A phenylalanine on a loop of NusG, a bacterial transcription antitermination protein, is the landmark of the site explored here. Around it, the target's strands present a mix of aromatic, aliphatic and charged side chains. The binder is a nanobody of 121 residues, and both chains are numbered sequentially, with no antibody numbering scheme. All structures and binding effects below are computed, and none has been measured.

Target sequence: MEKSWYVVHTYSGYENKVKTNLEKRVETMGMTDKIFRILVPMEEETEVKNGQKKTAMKKVFPGYVLAEMVMTDDSWYVVRNTPGVTGFVGSTAPIKTDSAAS

Starting nanobody: QVQLVESGGGLVQAGGSLRLSCAASGRTSSLIAVGWFRQAPGKEREFVAVVVLSNGNADYAHSVKGRFTISRDNAKNTVYLQMNSLKPEDTAVYYCAVVDAYYTGEGYSYWGQGTQVTVSS

Structure prediction before any mutation:
């Protein structure tokens, strides 16, 4: 399977915890060659308060985290079993490791 | 940079349909996903739908499931939102947003200017 981006569903509010936990699990479970980047989509938002500009980061997709990964049974398992993950978006159930079905 | 242009909004009677387009231009090769959001007057922006560009997988807010369909045409760098069985509650400015993996490790999003959808009863 080629490296691709997948959308991972989480409980709302758990996005950063999932990112941190998954990054640790990638290292401890030997997945650094399968799972590469984990992103919580953010936007910069400029507010004007009391005549001052302030920039804040806000979540664009609450309840979603994106993962750049090669999908295998093992990489799927590591992501799916990360606390706070409820599943992958779409029909990405366990995938045969020799298939290009995605 | 990525530029986004929404189009396809308008006035429609309840029960009608509209198809929104989100056309992306510029550096599009690092785009991961495109989402649609909407904001009614006096309310916060809410999620509507998202599609993963690499595989076409999609998800929806429960309020639009079964009525709205998000799709993509990667050859045109365009994402569509087909809105059927429209209700007055769907009235809002609709925005598309992209997730771009290029700039930062946290993902960087760009927004379009929005397109107005008004559903009359």
């Amino acid at each position: 399977m080629e490296k691709s981006w997948y959308v991972v569903h989480t409980y709302s509010g758990y996005e950063n915890k999932v990112k941190t936990n998954l990054e640790k699990r990638v290292e401890t479970m030997g997945m650094t060659d399968k799972i590469f980047r984990i992103l919580v989509p953010m936007e910069e938002e400029t507010e004007v308060k009391n005549g001052q500009k302030k920039t804040a980061m806000k979540k664009v997709f609450p309840g979603y985290v994106l993962a750049e990964m090669v999908m295998t049974d093992d990489s799927w398992y590591v992501v799916r079993n990360t606390p706070g993950v409820t599943g992958f978006v779409g029909s990405t159930a366990p995938i045969k490791t020799d298939s290009a079905a995605s | 940079q990525v530029q986004l242009v929404e189009s396809g909004g308008g006035l429609v009677q309840a029960g009608g349909s509209l198809r929104l387009s989100c056309a992306a231009s510029g550096r599009t090769s690092s785009l991961i996903a495109v989402g649609w959001f909407r904001q009614a007057p006096g309310k916060e922006r809410e999620f509507v739908a998202v599609v993963v560009l690499s595989n076409g997988n999609a998800d929806y807010a429960h309020s639009v499931k079964g009525r709205f369909t998000i799709s993509r045409d990667n050859a045109k760098n365009t994402v569509y939102l087909q809105m059927n069985s429209l209700k007055p509650e769907d009235t809002a400015v609709y925005y598309c947003a992209v997730v771009d993996a290029y700039y930062t490790g946290e993902g960087y999003s760009y927004w379009g200017q929005g397109t107005q959808v008004t559903v009359s009863s």

That phenylalanine, F61, meets the binder's F37, F47, V50 and V99, while the target's W5 lies against binder residues I32, V52 and A101. Each mutant is compared with the parent sequence, meaning the best design so far, and its changes are carried forward only if it improves on that parent.

The mutant V50->R + V52->I + A101->S is predicted to bind worse. In the parent, V50 and V52 of CDR2 cover the target's F61, W5 and V7, and A101 of CDR3 rests on W5. No reliable pose emerges for the mutant. Placing arginine's charge against a nonpolar surface is a plausible cost, but the three changes cannot be separated.

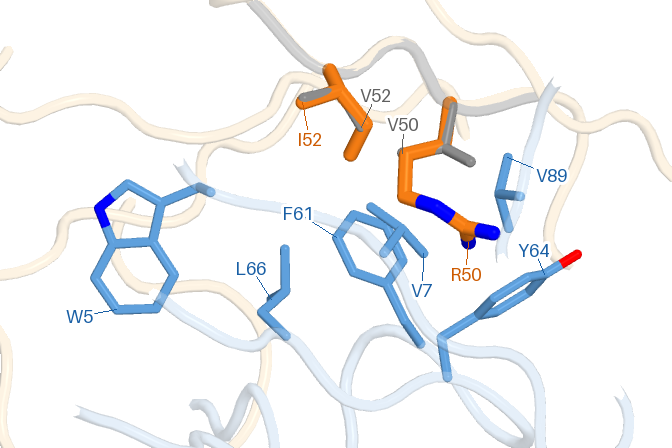
V50->R and V52->I are overlaid on the parent's pose near target W5, V7 and F61, with old side chains gray, new ones orange and target residues blue. Throughout, dashed lines are the polar contacts of just the one model drawn; the text counts only contacts that most of the models share.

With A101->L, predicted binding is about the same. Alanine touches the target's W5 and hydrogen bonds through its backbone to R37. Leucine keeps W5 and reaches the target's L39, but the hydrogen bond is gone, so gain and loss may cancel.

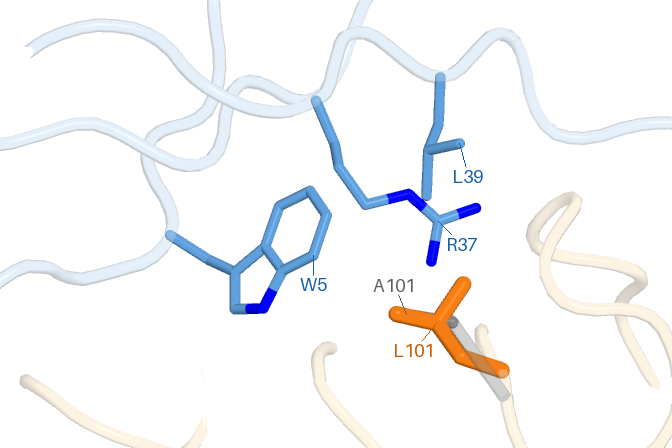
A101->L is shown with target W5, R37 and L39.

The predicted effect of T104->R is neutral. Neither side chain makes a lasting contact with NusG from this CDR3 position, which probably explains why added length and charge matter so little.

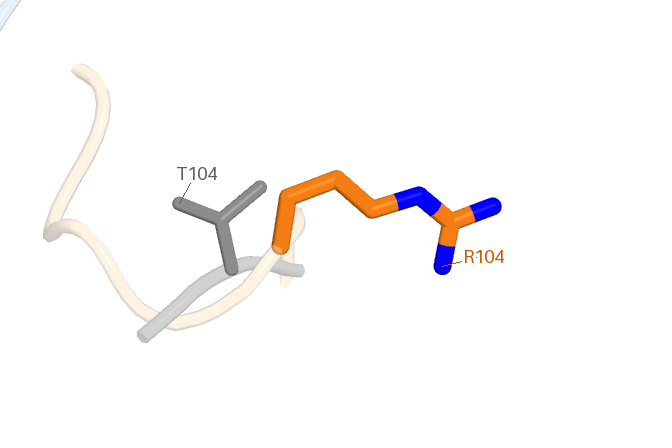
T104->R is shown with no target residue close enough to draw.

S109->A is predicted to bind better. The backbone of this CDR3 residue hydrogen bonds to the backbone of the target's M42 both before and after, and alanine also settles against the target's V60. Removing the hydroxyl seems to suit that nonpolar neighbor while preserving the main-chain pairing. A109 joins the parent sequence.

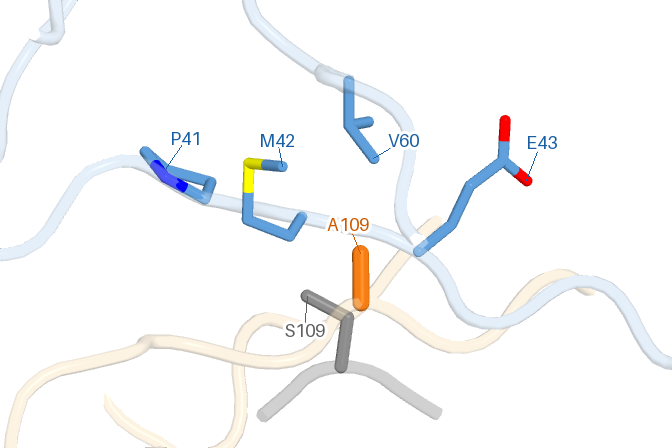
S109->A sits among target P41, M42, E43 and V60.

Y103->W leaves predicted binding essentially unchanged. Neither aromatic ring engages the target steadily from this part of CDR3. Elsewhere, the binder's R45 comes near the target's K58, an approach of two positive charges that carries no evident net cost.

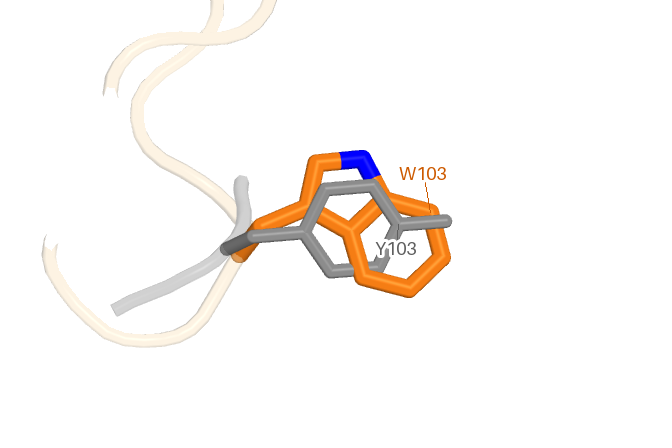
Y103->W appears with no target residue in drawing range.

For N57->D in CDR2, the prediction is about level with the parent. Both residues lie against the target's G90. Aspartate adds a hydrogen bond to the target's T92, but the binder's N55 loses its bond to the backbone of target W5, suggesting an even exchange.

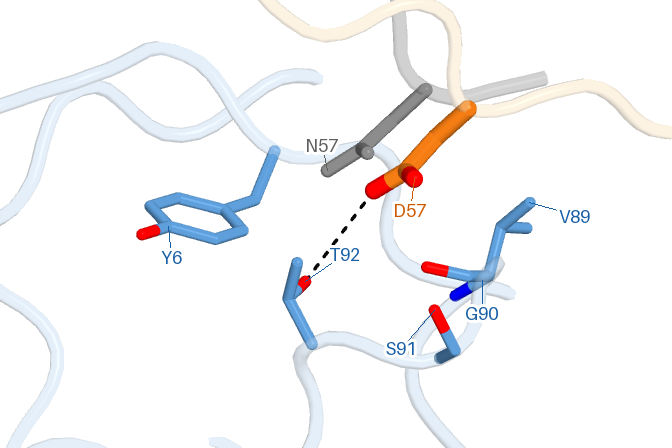
N57->D is shown beside target Y6, V89, G90 and T92.

A109->D has a strongly negative predicted effect. Alanine paired with the backbone of the target's M42 and touched V60, whereas the mutant cannot be placed with confidence. A carboxylate here would probably have to shed water beside V60 and approach the target's negative E43, both of which are unfavorable.

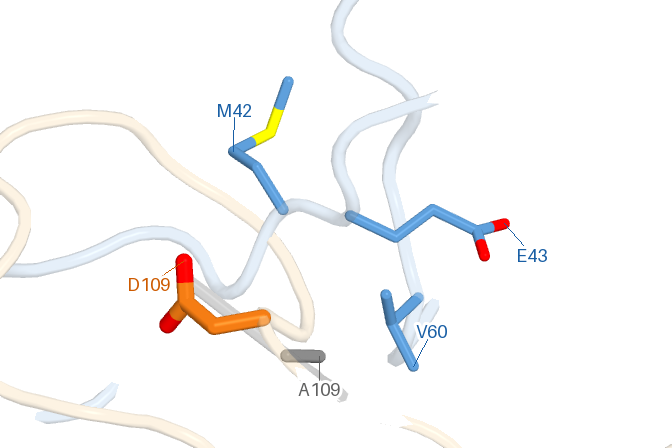
A109->D is overlaid on the parent's pose near target M42, E43 and V60.

The CDR1 mutant I32->L is predicted to bind worse. Both isomers contact the target's W5 and L66, so the contacts do not explain the loss. Isoleucine branches closer to the backbone, and that shape may simply fit better.

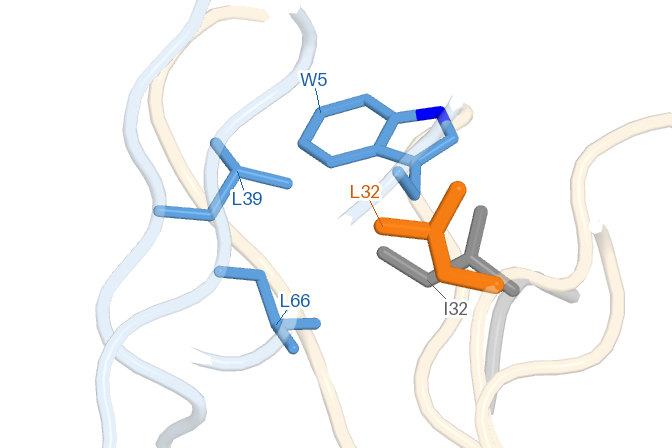
I32->L is shown against target W5, L39 and L66.

V50->T + V99->P + A109->G is predicted to bind far worse. In the parent, both valines touch the target's F61, V99 also meets P41 and L66, and A109 lies on V60. The mutant has no dependable pose. Threonine adds polarity, proline constrains the backbone and removes its amide hydrogen, and glycine gives up a methyl group. Any of these could contribute.

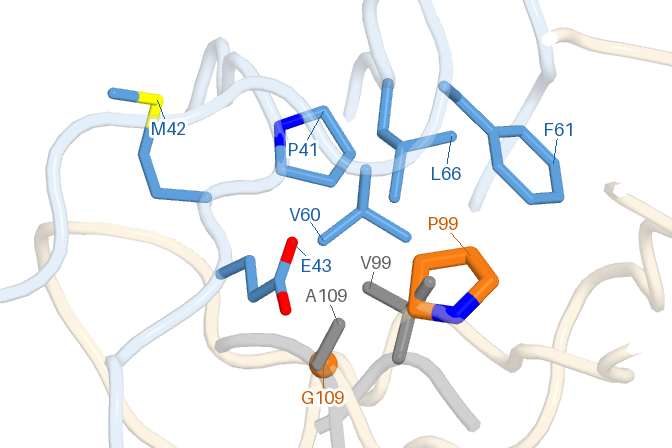
V99->P and A109->G appear with target P41, M42, V60, F61 and L66.

Y103->H makes no appreciable difference to predicted binding. Like tyrosine and tryptophan, histidine finds no steady partner on NusG, and the binder's R45 again drifts toward the target's K58. Similar results with such different rings suggest that this side chain lies outside the working interface.

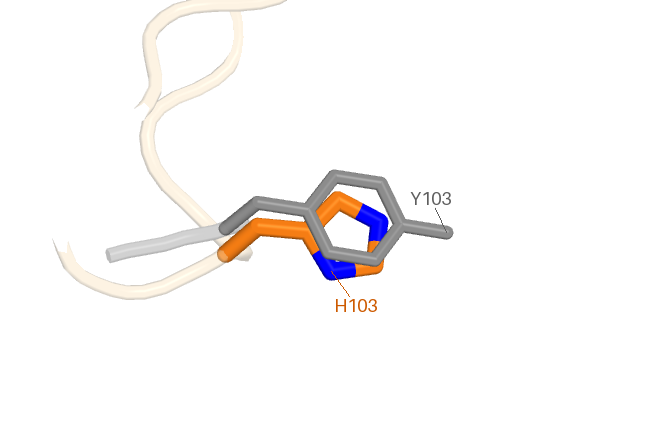
Y103->H is drawn alone, with no target residue nearby.

For E106->Y in CDR3, the predicted effect is positive. Glutamate only grazes the target's L39 and M57, while tyrosine lies against M42 and M57. Flexible, sulfur-containing methionines are good partners for an aromatic ring. The neighbors respond too: binder G107 gains a backbone hydrogen bond with target V40, and binder Y108 bonds to target E44. These gains apparently outweigh the lost contact between binder N57 and target G90, and Y106 is carried forward.

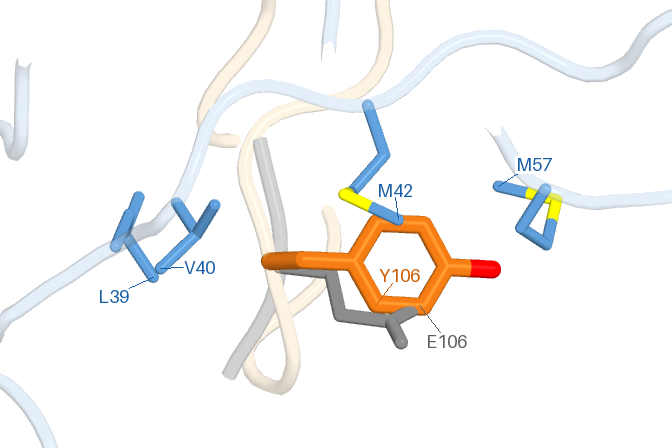
E106->Y is shown with target L39, V40, M42 and M57.

V50->F is predicted to bind about as well as the parent sequence. Valine touches only the target's F61, and phenylalanine extends to V7 and L66 as well, while binder Y108 loses its hydrogen bond to target E44. The wider contact brings no net gain in this setting, so the parent stays.

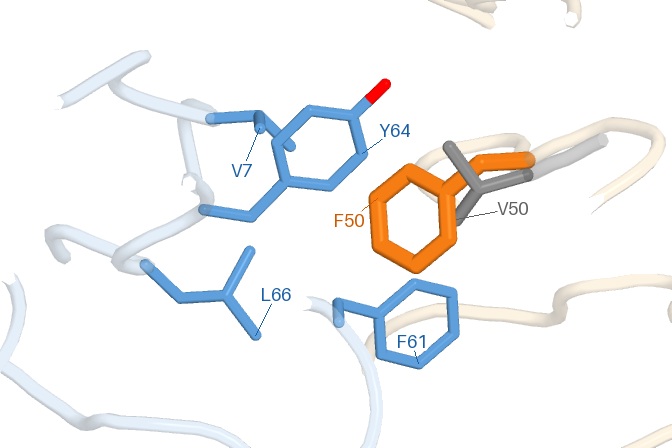
V50->F faces target V7, F61, Y64 and L66.

With N57->Y, the nanobody is predicted to bind much worse. In the current parent, asparagine lightly brushes the target's Y6, V89 and T92, and the mutant yields no trustworthy pose. Since the similarly sized aspartate was tolerated earlier, a long, rigid ring may be too much for this spot.

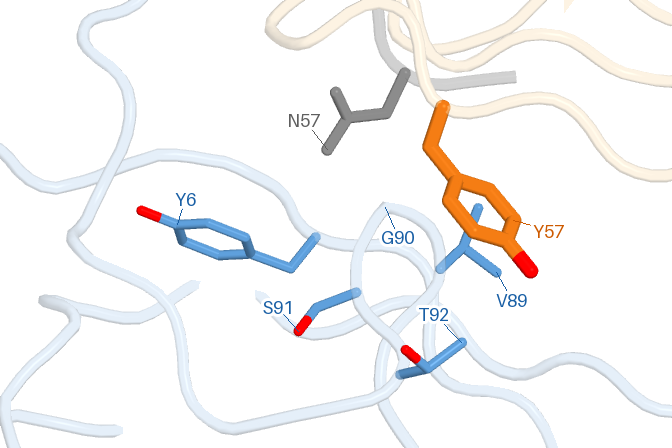
N57->Y is shown near target Y6, V89, G90 and T92.

Y108->I has a neutral predicted effect. This CDR3 tyrosine hydrogen bonds to the target's E44 and leans on E44 and M57, whereas isoleucine only skims M42 and M57. Contacts that look useful in a model can evidently be given up at little cost.

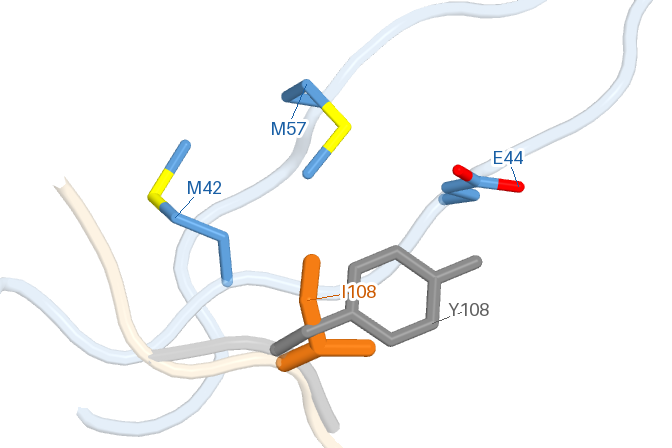
Y108->I appears beside target M42, E44 and M57.

V50->F + N57->I is predicted to bind better. F50 again spans the target's V7, F61 and L66, and I57 turns asparagine's glancing contacts into close packing with target Y6 and V89. Elsewhere, the backbone of binder G105 gains a hydrogen bond to target K19, and binder V99 lets go of L66. Because V50->F alone was neutral on this parent, isoleucine appears necessary for the gain, either by itself or in cooperation with F50. It offers nonpolar surface with less bulk than tyrosine. Both changes enter the parent sequence.

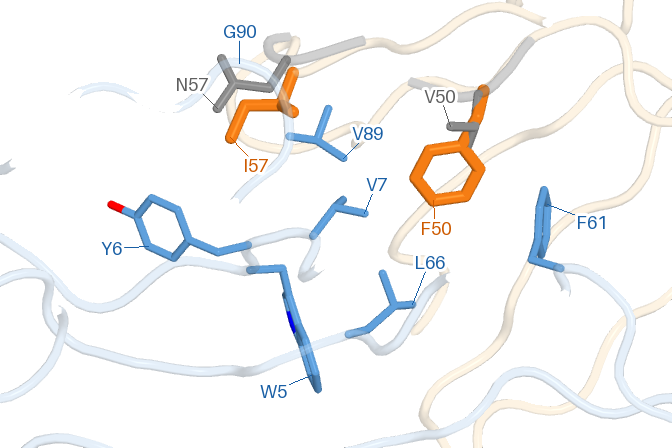
V50->F and N57->I are shown with target Y6, V7, F61, L66 and V89.

The predicted effect of F50->Y + V99->Y + G105->I is strongly negative. The parent has F50 among the target's V7, F61 and L66, V99 against P41 and F61, and the G105 backbone bonded to K19. No convincing pose is found for the mutant. A buried hydroxyl at 50 or crowding at 99 could disturb the packing around F61, though no single change can be blamed.

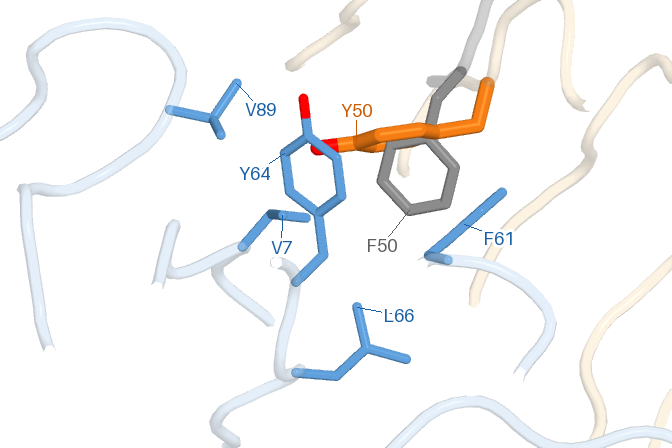
F50->Y is shown amid target V7, F61, Y64, L66 and V89.

G105->L leaves predicted binding where it was. The backbone hydrogen bond from this CDR3 position to K19, on a target helix, disappears, and leucine makes only faint contact with K19 and L39. Either the bond is worth little or the new contacts make up for it.

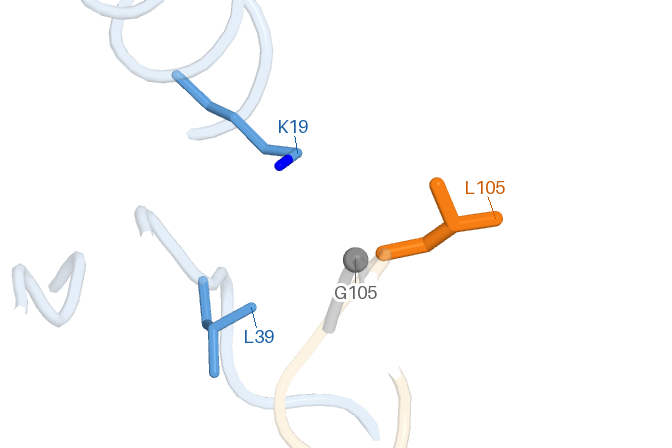
G105->L appears next to target K19 and L39.

G35->L + A58->T + G105->L is predicted to bind better. In CDR1, glycine hardly reaches the target's F61, while L35 presses against it. T58 in CDR2 only brushes target V89 and G90, and L105 again trades the K19 bond for light contacts. The surrounding interface shifts, with binder F50, V99 and A109 gaining contact with target V89, L66 and E43, respectively. Binder F37 leaves F61, I57 leaves V89, and D59 loses its hydrogen bond to target Y64. Since G105->L alone was neutral, filling space beside F61 is an appealing explanation, but no mutant separates L35 from T58. All three changes are kept.

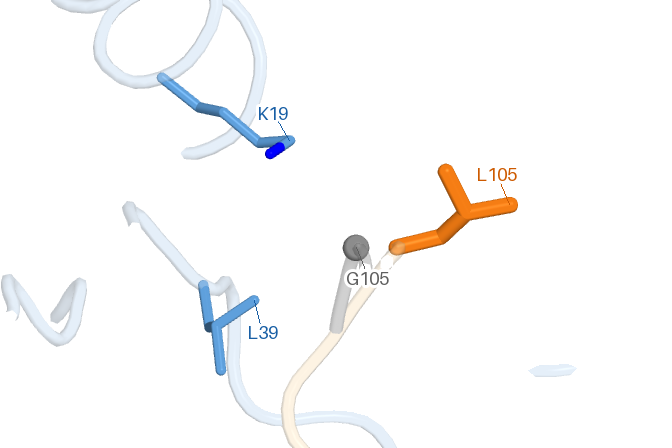
The G105->L change of this mutant is shown with target K19 and L39.

F50->V is predicted to bind worse. Valine retains the target's F61 but gives up V7 and V89, and binder A109 loses its contact with target E43. This reversal isolates a contribution from F50 in the present parent. As the two residues were about equal earlier, the ring's value seems to depend on the changes around it.

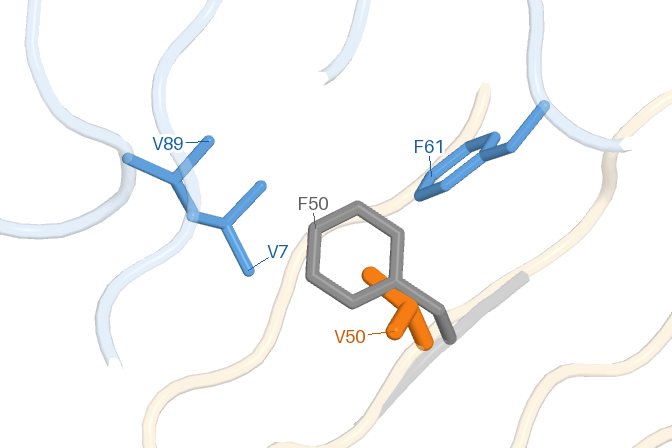
F50->V is shown facing target V7, F61 and V89.

The best design overall carries G35->L + V50->F + N57->I + A58->T + G105->L + E106->Y + S109->A. It is predicted to bind far better than the starting nanobody, and its interface is modelled with confidence.

Final sequence: QVQLVESGGGLVQAGGSLRLSCAASGRTSSLIAVLWFRQAPGKEREFVAFVVLSNGITDYAHSVKGRFTISRDNAKNTVYLQMNSLKPEDTAVYYCAVVDAYYTLYGYAYWGQGTQVTVSS

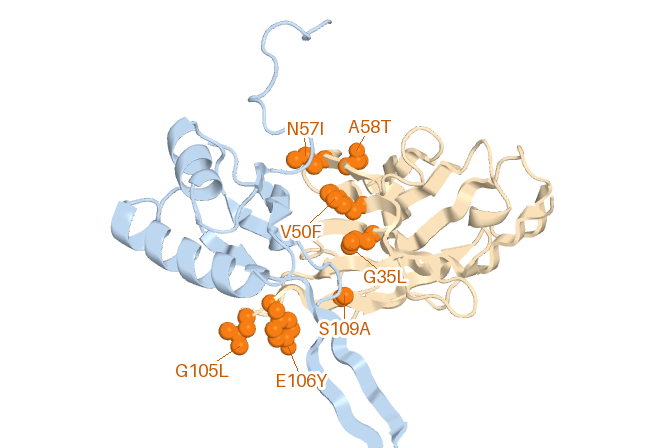
The whole final complex has the target in pale blue and the binder in pale orange, with side chains that differ from the start as orange spheres.

The predictions favor a binder that covers the target's F61, W5, V7 and L66 with closely fitted nonpolar side chains. Binder L35, F47 and F50 surround F61, while I32, V52 and A101 cover W5, and V99 meets P41 and L66. Shape matters as well, with isoleucine preferred to leucine at binder position 32, and isoleucine at 57 doing well alongside F50.

They also favor a CDR3 that pairs its backbone with the target's V40 and M42 through G107 and A109, with an aromatic side chain at 106 against the target's methionines and a small nonpolar one at 109 beside V60. Binder positions 103, 104, 105 and 108 tolerate the single changes tried. The predictions argue against aspartate at 109 and tyrosine at 57. Less certainly, because these came only in combinations, they also disfavor polar or charged groups at 50 and proline or a bulky ring at 99.